The binder covers a mixed surface on its target, cyclic pyranopterin monophosphate synthase. A helix offers a run of nonpolar side chains bordered by charged ones, and beside it lies a strand whose backbone is open to hydrogen bonding.

Target sequence: MDNKLTHFDNKGNAVMVDVSNKNETERIAIATGTVKASSETIELIKSGQIGKGDVLGVARVAGIMAMKNTSNLIPMCHPVMITGSSIDFEIDSEKNEIRITATSKVVHKTGVEMEALTGVSIAALTIYDMCKAVDKRMVIGDIHLVKKLGGKSGEFNF

Starting minibinder, 63 residues: SKLSDLEILSKLYDVKTRKEGEEEFSDKHVEEIKKPINKLHYGNNLLYVIYKGERYYIKLYEK

Predicted starting complex, target first:
């Protein structure tokens, strides 16, 4: 019995114990993706020499704002109040790629994997857009869910 | 020169902030927190950055 609904205090007043929040859990989704580029493009990104500023900073801003806007972009995805989010980048000069990782977190009955995936996708597109004048052969790829925590279905690991 | 995410936003918008625990958005902290390298986050229906271990919520206004 998890809704302990009607109890009475020492004075006979009814006290409602609400247990409906037991069905809401902290849920975390982590998604990733890559942008492959030429070694010259990678060095320009690292040194901050592309166009009008910091490529990865602009990509993070764009991705975070896209996570906020996911329900307007993905029709079957309803608004969810994300409680935390981040986007991070790792440049691998040996592979000539940038790995994008997005994390979204919610206390809710539904997961937030689409928000994380959308953040990665828009960050990747933003990197492409800012660098396309010097590298039109960049490849966005490897976009997938890495890990899902919380919820009834349990943990997922890619 | 690497810009912080809040500096990037400030190029596009007028920005006010509210330190977690404060009641109102204002200009009070903006210049102090804009310059350090920071990363944009989103949570509880608000954009925010973390500075010296604390959340600073962000409100954007059209220029």
């Amino acid at each position: 019995m998890d809704n302990k609904l009607t109890h009475f205090d020492n004075k006979g007043n009814a006290v409602m114990v609400d247990v409906s929040n037991k069905n809401e859990t902290e849920r975390i989704a982590i998604a990733t993706g890559t942008v492959k580029a030429s070694s010259e493009t990678i060095e320009l990104i690292k040194s901050g020499q592309i166009g009008k500023g910091d490529v990865l900073g602009v990509a993070r801003v764009a991705g975070i704002m896209a996570m906020k806007n996911t329900s307007n972009l993905i029709p079957m995805c309803h608004p969810v109040m994300i409680t935390g989010s981040s986007i991070d980048f790792e440049i691998d000069s040996e592979k000539n790629e940038i790995r994008i990782t997005a994390t979204s977190k919610v206390v809710h009955k539904t997961g937030v994997e689409m928000e994380a995936l959308t953040g990665v996708s828009i960050a990747a597109l933003t990197i492409y857009d800012m660098c396309k004048a010097v590298d039109k052969r960049m490849v966005i790829g490897d976009i997938h869910l890495v890990k899902k925590l919380g919820g009834k279905s349990g943990e997922f690991n890619f | 020169s690497k810009l912080s995410d809040l500096e990037i936003l400030s190029k596009l918008y007028d920005v006010k902030t509210r330190k977690e625990g404060e009641e109102e958005f204002s200009d009070k902290h903006v210049e102090e927190i804009k310059k350090p390298i920071n990363k944009l986050h989103y949570g509880n229906n608000l954009l925010y950055v973390i500075y010296k271990g604390e959340r600073y919520y962000i409100k954007l206004y059209e220029k």

At the start, binder residues Ile8, Leu9 and Leu40 gather around Val61 on the target helix, while binder residues His41, Tyr42 and Asn44 hydrogen-bond along the target at Ser85 and Ile82. Salt bridges join binder Asp5 to target Arg60 and binder Lys39 to target Asp88.

All structures and binding outcomes here are computational estimates, and none has been measured. Each design makes changes to the best binder so far, called the baseline.

## Design 1: neighbouring strands

What does G43A+L46E+L47Y do to the starting binder? Computed binding goes up, and this becomes the baseline. Binder Leu47 only grazed target Ile64, whereas the larger tyrosine lies against Ile64, Met65 and Lys68. Binder Ala43 settles against target Thr83, which glycine hardly reached, and position 46 stays out of contact. Elsewhere, binder Leu3 gains a backbone hydrogen bond to target Asp54, and binder Arg55 loses its bond to Thr83. Fuller packing probably explains the gain, though no single change can claim it.

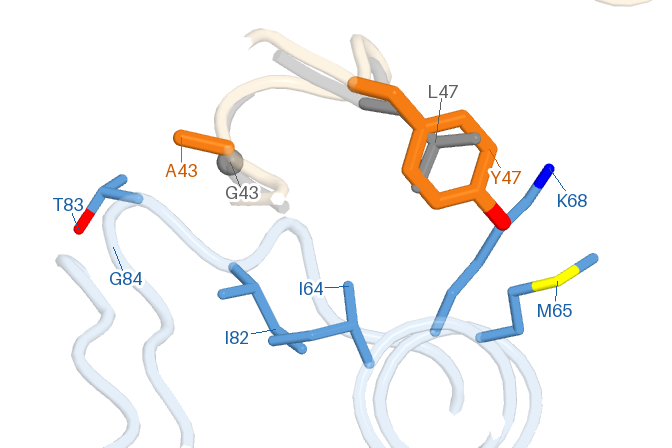
L47Y and G43A beside target Ile64, Met65, Lys68 and Thr83, with old side chains gray, new ones orange and target residues blue. Here and below, any dashes link polar atoms that lie close in one sampled model; some don't hold up in repeat predictions, and the text doesn't count them.

## Design 2: a charge reversal

How does P36D+K39E+Y47F compare? It is expected to be a weaker binder, so the baseline stays. Binder Glu39 still leans on target Arg60, but the salt bridge to target Asp88 gives way to neighbouring negative charges. That is the likeliest cost, since binder Phe47 keeps the tyrosine's packing partners and position 36 makes no lasting contact.

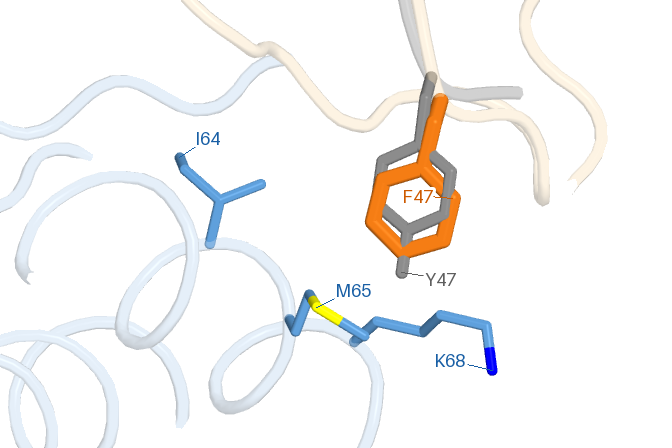
Y47F with target Ile64, Met65 and Lys68.

## Design 3: three loop positions

What follows from L3A+L40I+N44T? Computed binding goes down sharply. Binder positions 3 and 44 keep their backbone hydrogen bonds, and Ile40 meets target Val61 and Ile64 as leucine did. Binder Lys39 now sits near the similarly charged target Arg60, but the contacts do not really explain so large a drop.

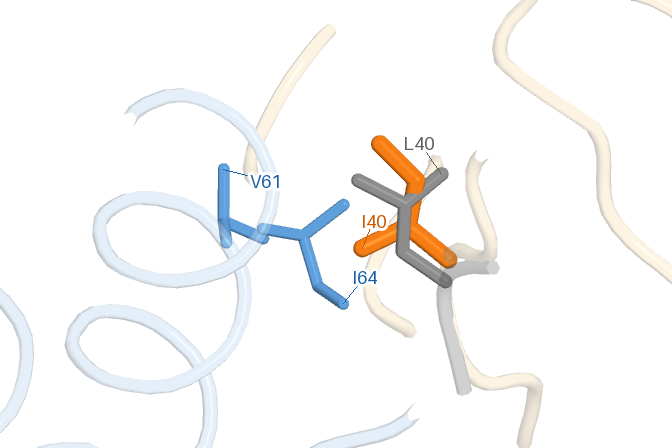
L40I next to target Val61 and Ile64.

## Design 4: aromatic side chains

Does I8Y+H41W help or hurt? The result is expected to be a much weaker binder, and it cannot be placed reliably on the target. In the baseline, Ile8 fits against target Gly57, Val58 and Val61, and binder His41 hydrogen-bonds to the backbone of target Ser85. The larger rings may not fit these close approaches.

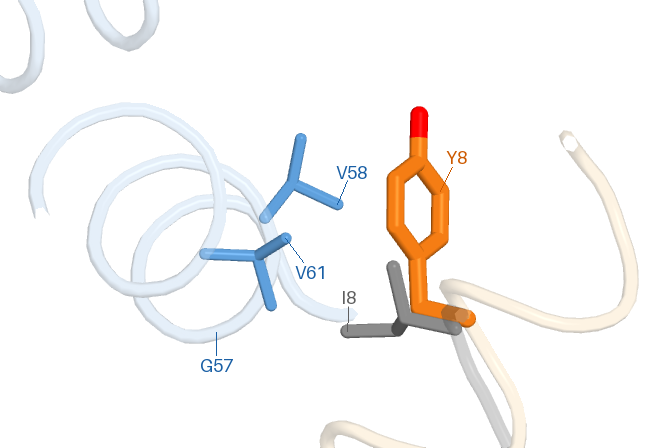
I8Y with target Gly57, Val58 and Val61.

## Design 5: charges and rings

What happens with D5F+K39E+Y42H? Computed binding falls steeply, leaving no trustworthy bound arrangement. The changes remove the binder side chains that bridged to target Arg60 and Asp88, and put a smaller, more polar ring where binder Tyr42 rested on target Lys68 and Ile82. Any of these could contribute.

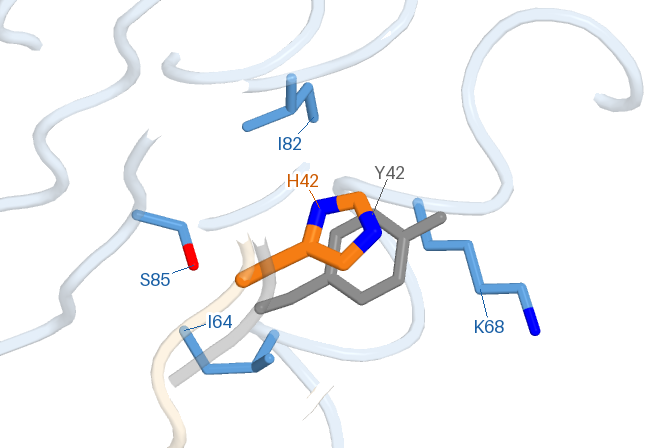
Y42H overlaid on the baseline's pose, near target Ile64, Lys68, Ile82 and Ser85.

## Design 6: moving hydroxyl groups

Where does Y42F+A43S+Y47F leave the binder? It is expected to be far weaker, and its position on the target is uncertain. Both binder tyrosines that lay against target Lys68 lose their hydroxyls, while the alanine against target Thr83 gains one. The placement of these polar groups may matter, but their effects cannot be separated.

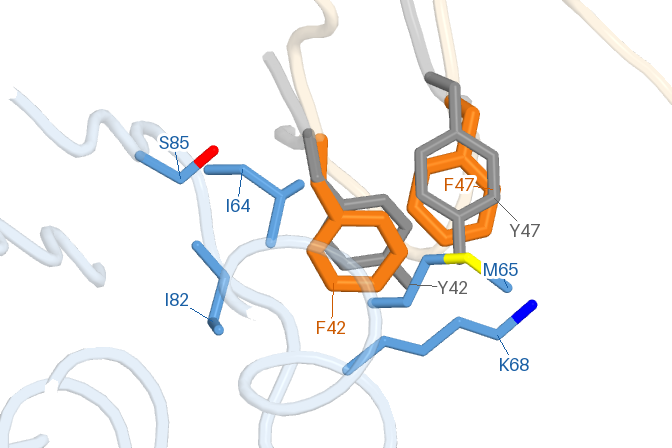
Y42F and Y47F among target Ile64, Met65, Lys68, Ile82 and Ser85.

## Design 7: facing the target helix

How does I8V+K39N+L40H fare? Computed binding goes down a long way, and no dependable complex emerges. Valine shortens the binder side chain that covered target Val58 and Val61, asparagine cannot form a salt bridge with target Asp88, and histidine brings polarity to leucine's place on Val61 and Ile64. Packing and charge pairing plausibly both suffer.

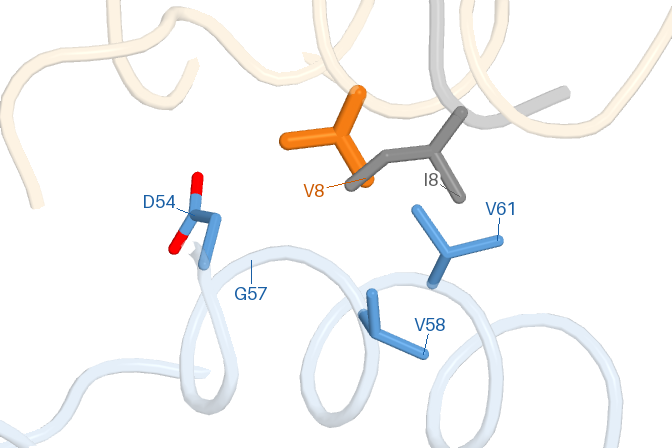
I8V beside target Asp54, Gly57, Val58 and Val61.

## Design 8: serine, arginine and alanine

What is the effect of D5S+L40R+N44A? This is expected to be a much weaker binder, with no clear way of docking. Serine gives up the charge that paired binder Asp5 with target Arg60, and arginine puts a charge where binder Leu40 covered a nonpolar patch, both likely costs. Binder Asn44 bonded through its backbone, which alanine could in principle still do.

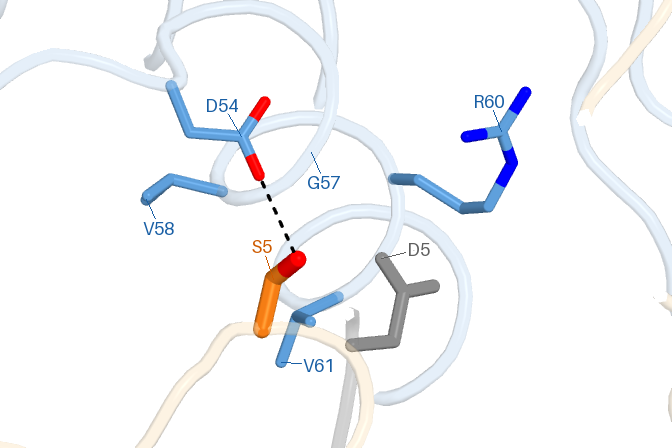
D5S near target Asp54, Arg60 and Val61.

## Design 9: a pair of glutamates

Which way does I8E+K39E move computed binding? It goes far down, and the bound geometry is unresolved. In the baseline arrangement, binder Glu8 would face target Val58 and Val61, and binder Glu39 would face the acidic target Asp88. Burying one charge and setting the other against its like is probably expensive.

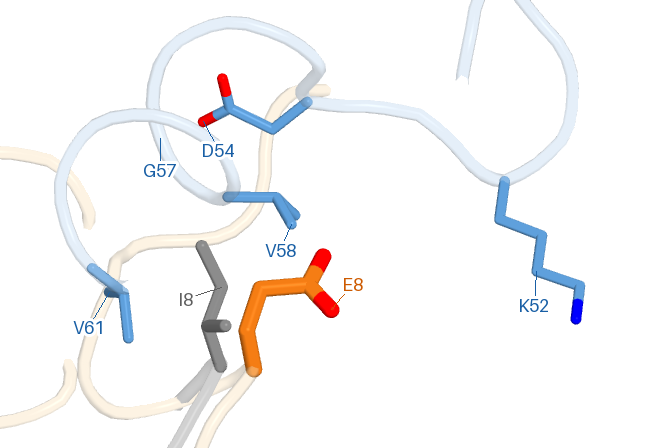
I8E overlaid on the baseline's pose, with target Asp54, Gly57, Val58 and Val61.

## Design 10: along the target strand

What comes of Y42F+A43M+N45F? Computed binding drops heavily, without a credible placement for the binder. Methionine needs much more room than binder Ala43 took against target Thr83, and phenylalanine replaces an asparagine that only brushed target Met81. Crowding is possible, but so is a cost from Y42F, which design 6 also contains.

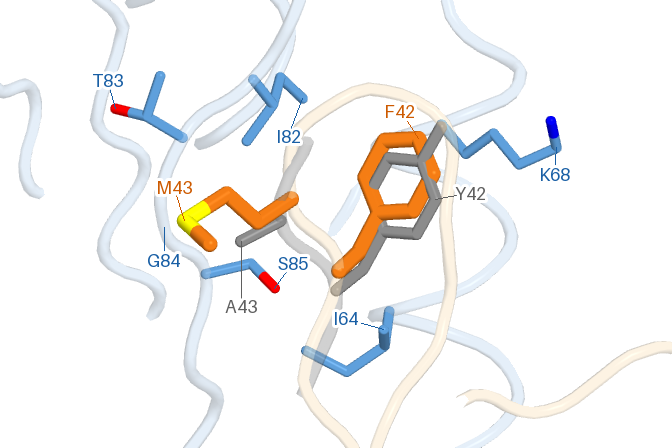
Y42F and A43M with target Lys68, Ile82, Thr83 and Ser85.

## Design 11: three leucines

How does the binder respond to L3M+L9Q+L40K? It is expected to be far weaker, and where it would sit is unclear. Binder Leu9 and Leu40 both covered target Val61, with Leu40 also reaching Ile64. Glutamine and lysine are probably poor partners for that greasy surface, whereas the backbone bond from binder position 3 needs no particular side chain.

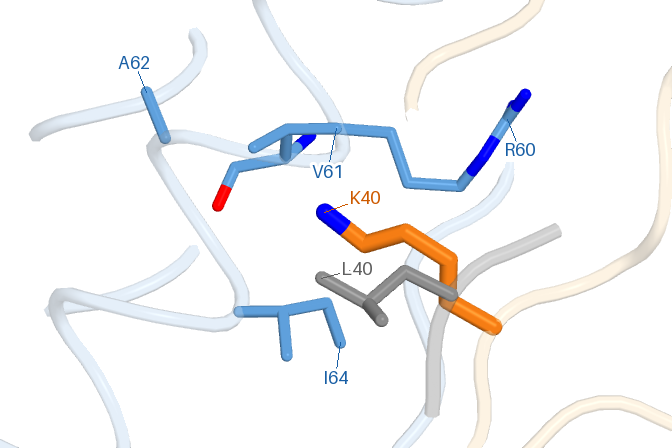
L40K overlaid on the baseline's pose, beside target Arg60, Val61, Ala62 and Ile64.

## Design 12: the N-terminus and beyond

What does S1G+T17V+P36A bring? Computed binding goes up, and all three changes enter the baseline. The binder's first residue shifts from skimming target Ser47, Gly48 and Asp54 to skimming Lys52, Gly53 and Asp54, and binder Leu3 now rests against Asp54. Binder positions 17 and 36 have no steady partner before or after. These small shifts explain little, so an effect on the binder's own shape is possible.

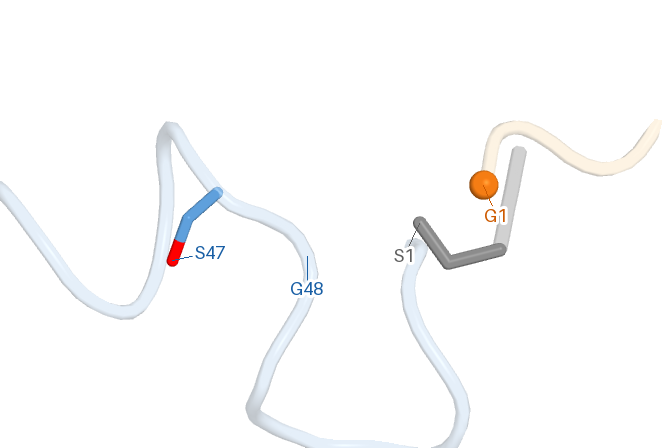
S1G near target Ser47 and Gly48.

## Design 13: earlier residues revisited

What if G1S+Y47L restores two starting residues? The design is expected to be a much weaker binder. Leucine still meets target Met65 and Lys68 but lets go of Ile64, and binder Tyr13 loses its packing against Met65. Since binder position 1 makes only glancing contact either way, the missing ring is the likelier cause.

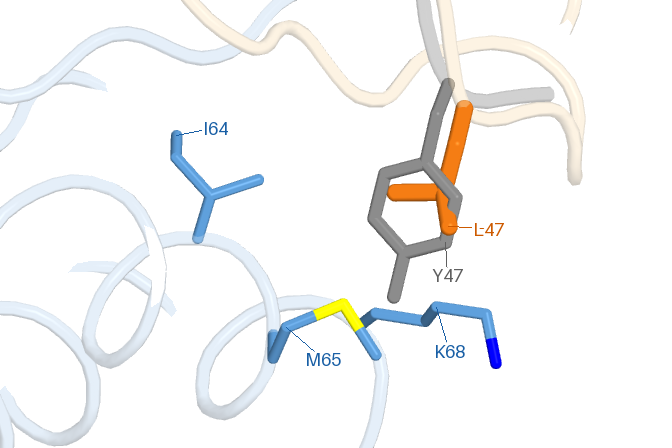
Y47L against target Ile64, Met65 and Lys68.

## Design 14: relocating a lysine

How does L3Y+I8K+K39M turn out? Computed binding goes down. Binder Lys8 keeps isoleucine's packing partners and adds a salt bridge to target Asp54, but lies near the positive target Arg60. Binder Met39 loses the bridge to target Asp88, binder Tyr3 touches Asp54 without the earlier backbone bond, and binder Asp5 comes close to that same acid. The new bridge apparently does not repay these costs.

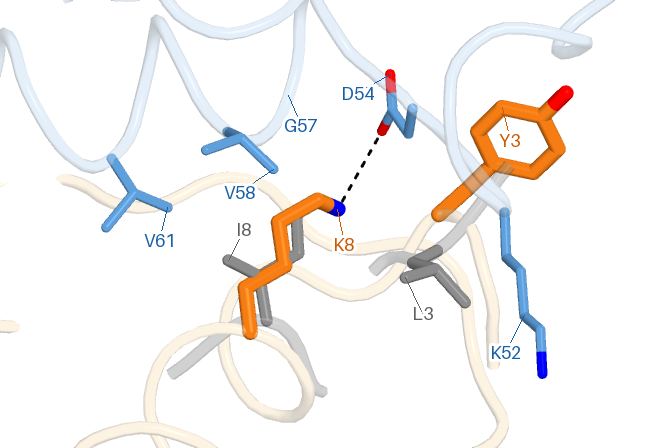
I8K and L3Y with target Lys52, Asp54, Val58 and Val61.

## Design 15: around the rim

What does G1N+N38E+N44Y do? Computed binding goes down markedly. Binder Tyr44 keeps the backbone bond to target Ile82 and adds packing against Met81 and Thr83. Meanwhile, binder Leu3 stops packing against target Asp54, position 38 loses a faint touch on target Arg60, and position 1 remains marginal. The size of the loss is not evident from these contacts.

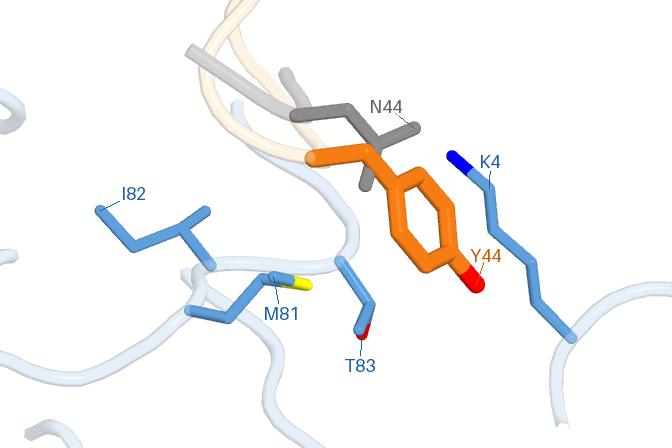
N44Y beside target Lys4, Met81, Ile82 and Thr83.

## Design 16: acids in the loops

Is L3E+I37E a gain or a loss? It is expected to be a stronger binder and becomes the baseline. Binder Glu3 keeps leucine's backbone bond and packing with target Asp54, while position 37 stays clear of the target. The contacts leave the gain unexplained, though replacing exposed nonpolar side chains with charged ones may suit these loops.

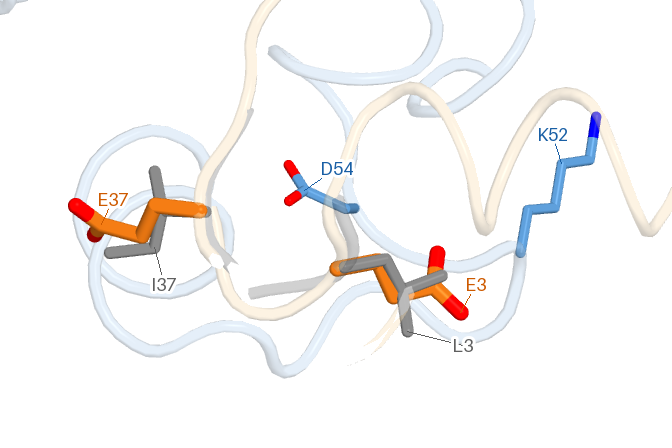
L3E and I37E, shown with target Lys52 and Asp54.

## Design 17: rings at polar positions

What results from D5H+K39Y+N44Y? Computed binding falls a long way. Binder His5 and Tyr39 still lie against target Arg60, but the salt bridges to Arg60 and Asp88 are gone. Binder His41 also loses its bond to target Ser85, and binder Tyr47 its contact with target Ile64. Binder Tyr44 again reaches target Met81 and Thr83, which seems a poor substitute.

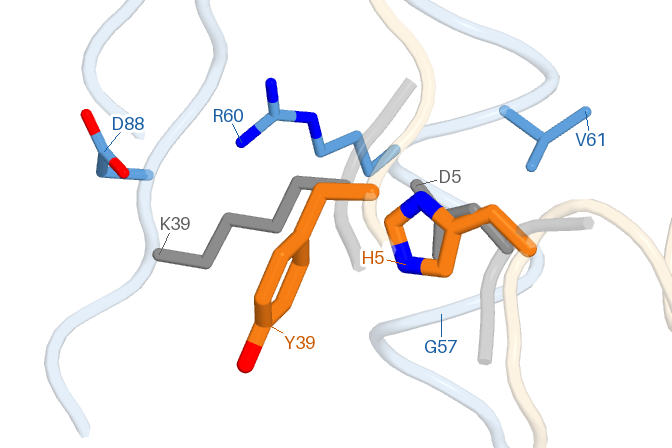
D5H and K39Y with target Gly57, Arg60, Val61 and Asp88.

## Design 18: lysine, histidine and tryptophan

How does G1K+E3H+L40W compare with the baseline? It is expected to be a far weaker binder. Binder Trp40 keeps leucine's partners, reaches target Met65 and hydrogen-bonds to the backbone of target Arg60. Target Asp54 gains bonds from binder His3 and Lys11, while position 1 barely engages. However, binder Asp5 and Ile8 come off target Val61, and binder Tyr47 comes off Met65, suggesting that the bulky ring displaces its neighbours.

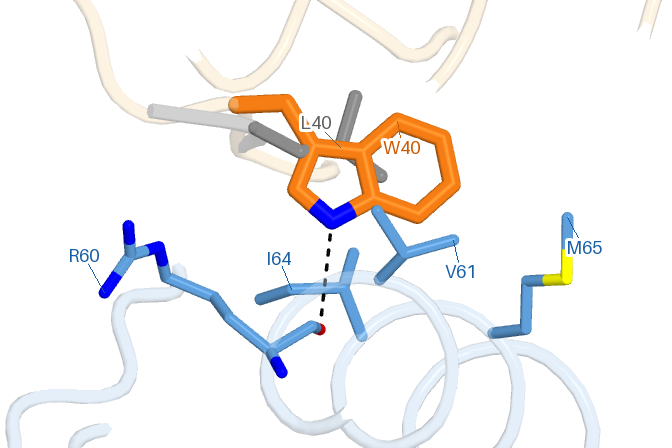
L40W among target Arg60, Val61, Ile64 and Met65.

## Design 19: redistributing bulk

What happens under E3F+I8S+L40G? Computed binding goes down greatly, and no convincing complex is predicted. Serine and glycine strip away most of the binder's nonpolar cover from positions 8 and 40, which lay over target Val58, Val61 and Ile64. A phenylalanine out by target Asp54 presumably cannot replace it.

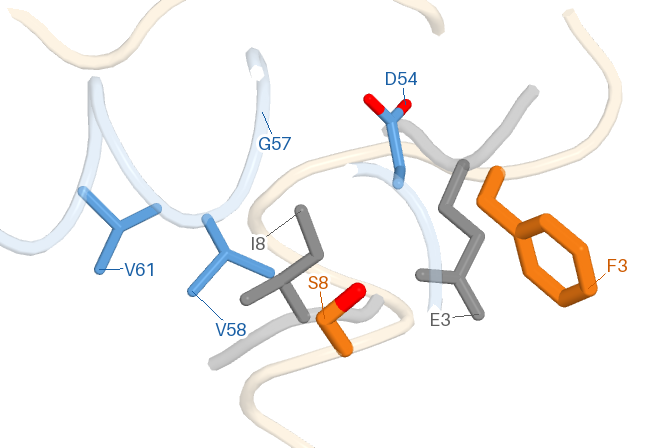
I8S and E3F overlaid on the baseline's pose, near target Asp54, Gly57, Val58 and Val61.

## What this target wants

The best binder is design 16, which is expected to be much stronger than the start. It carries S1G+L3E+T17V+P36A+I37E+G43A+L46E+L47Y, and its interface is predicted with confidence.

Final sequence: GKESDLEILSKLYDVKVRKEGEEEFSDKHVEEIKKAENKLHYANNEYYVIYKGERYYIKLYEK

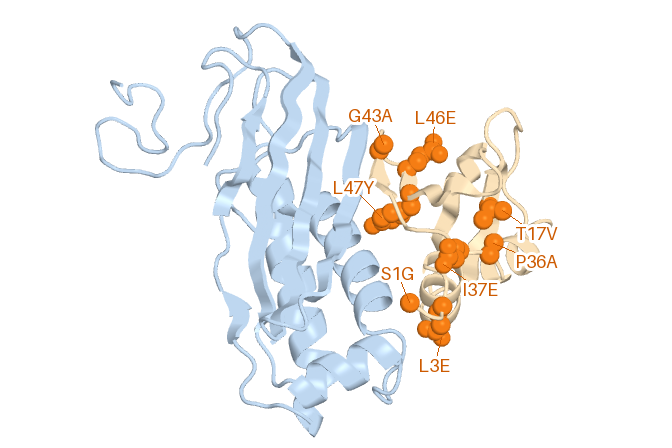
The whole final complex, with the target pale blue, the binder pale orange and side chains that differ from the start as orange spheres.

The predictions favor medium-sized aliphatic side chains at binder positions 8, 9 and 40, covering the target helix around Val61. Beside them, they favor binder Tyr47 across target Ile64, Met65 and Lys68, with binder Tyr13 also on Met65. At the edge, they favor an acid at binder position 5 for target Arg60 and a lysine at 39 for target Asp88.

Along the target stretch from Ile82 to Ser85, the preferred binder residues are His41, Tyr42, a small Ala43 and Asn44, combining close packing with hydrogen bonds that involve the backbone. Binder position 3 holds target Asp54 through its backbone and can carry glutamate.

Because the changes come in groups, each preference is an inference. Taken together, the predictions favor avoiding polar, charged, undersized or bulky replacements at binder positions 8 and 40, avoiding an acid at 39, and keeping the salt bridges and central packing even when a larger side chain offers new contacts.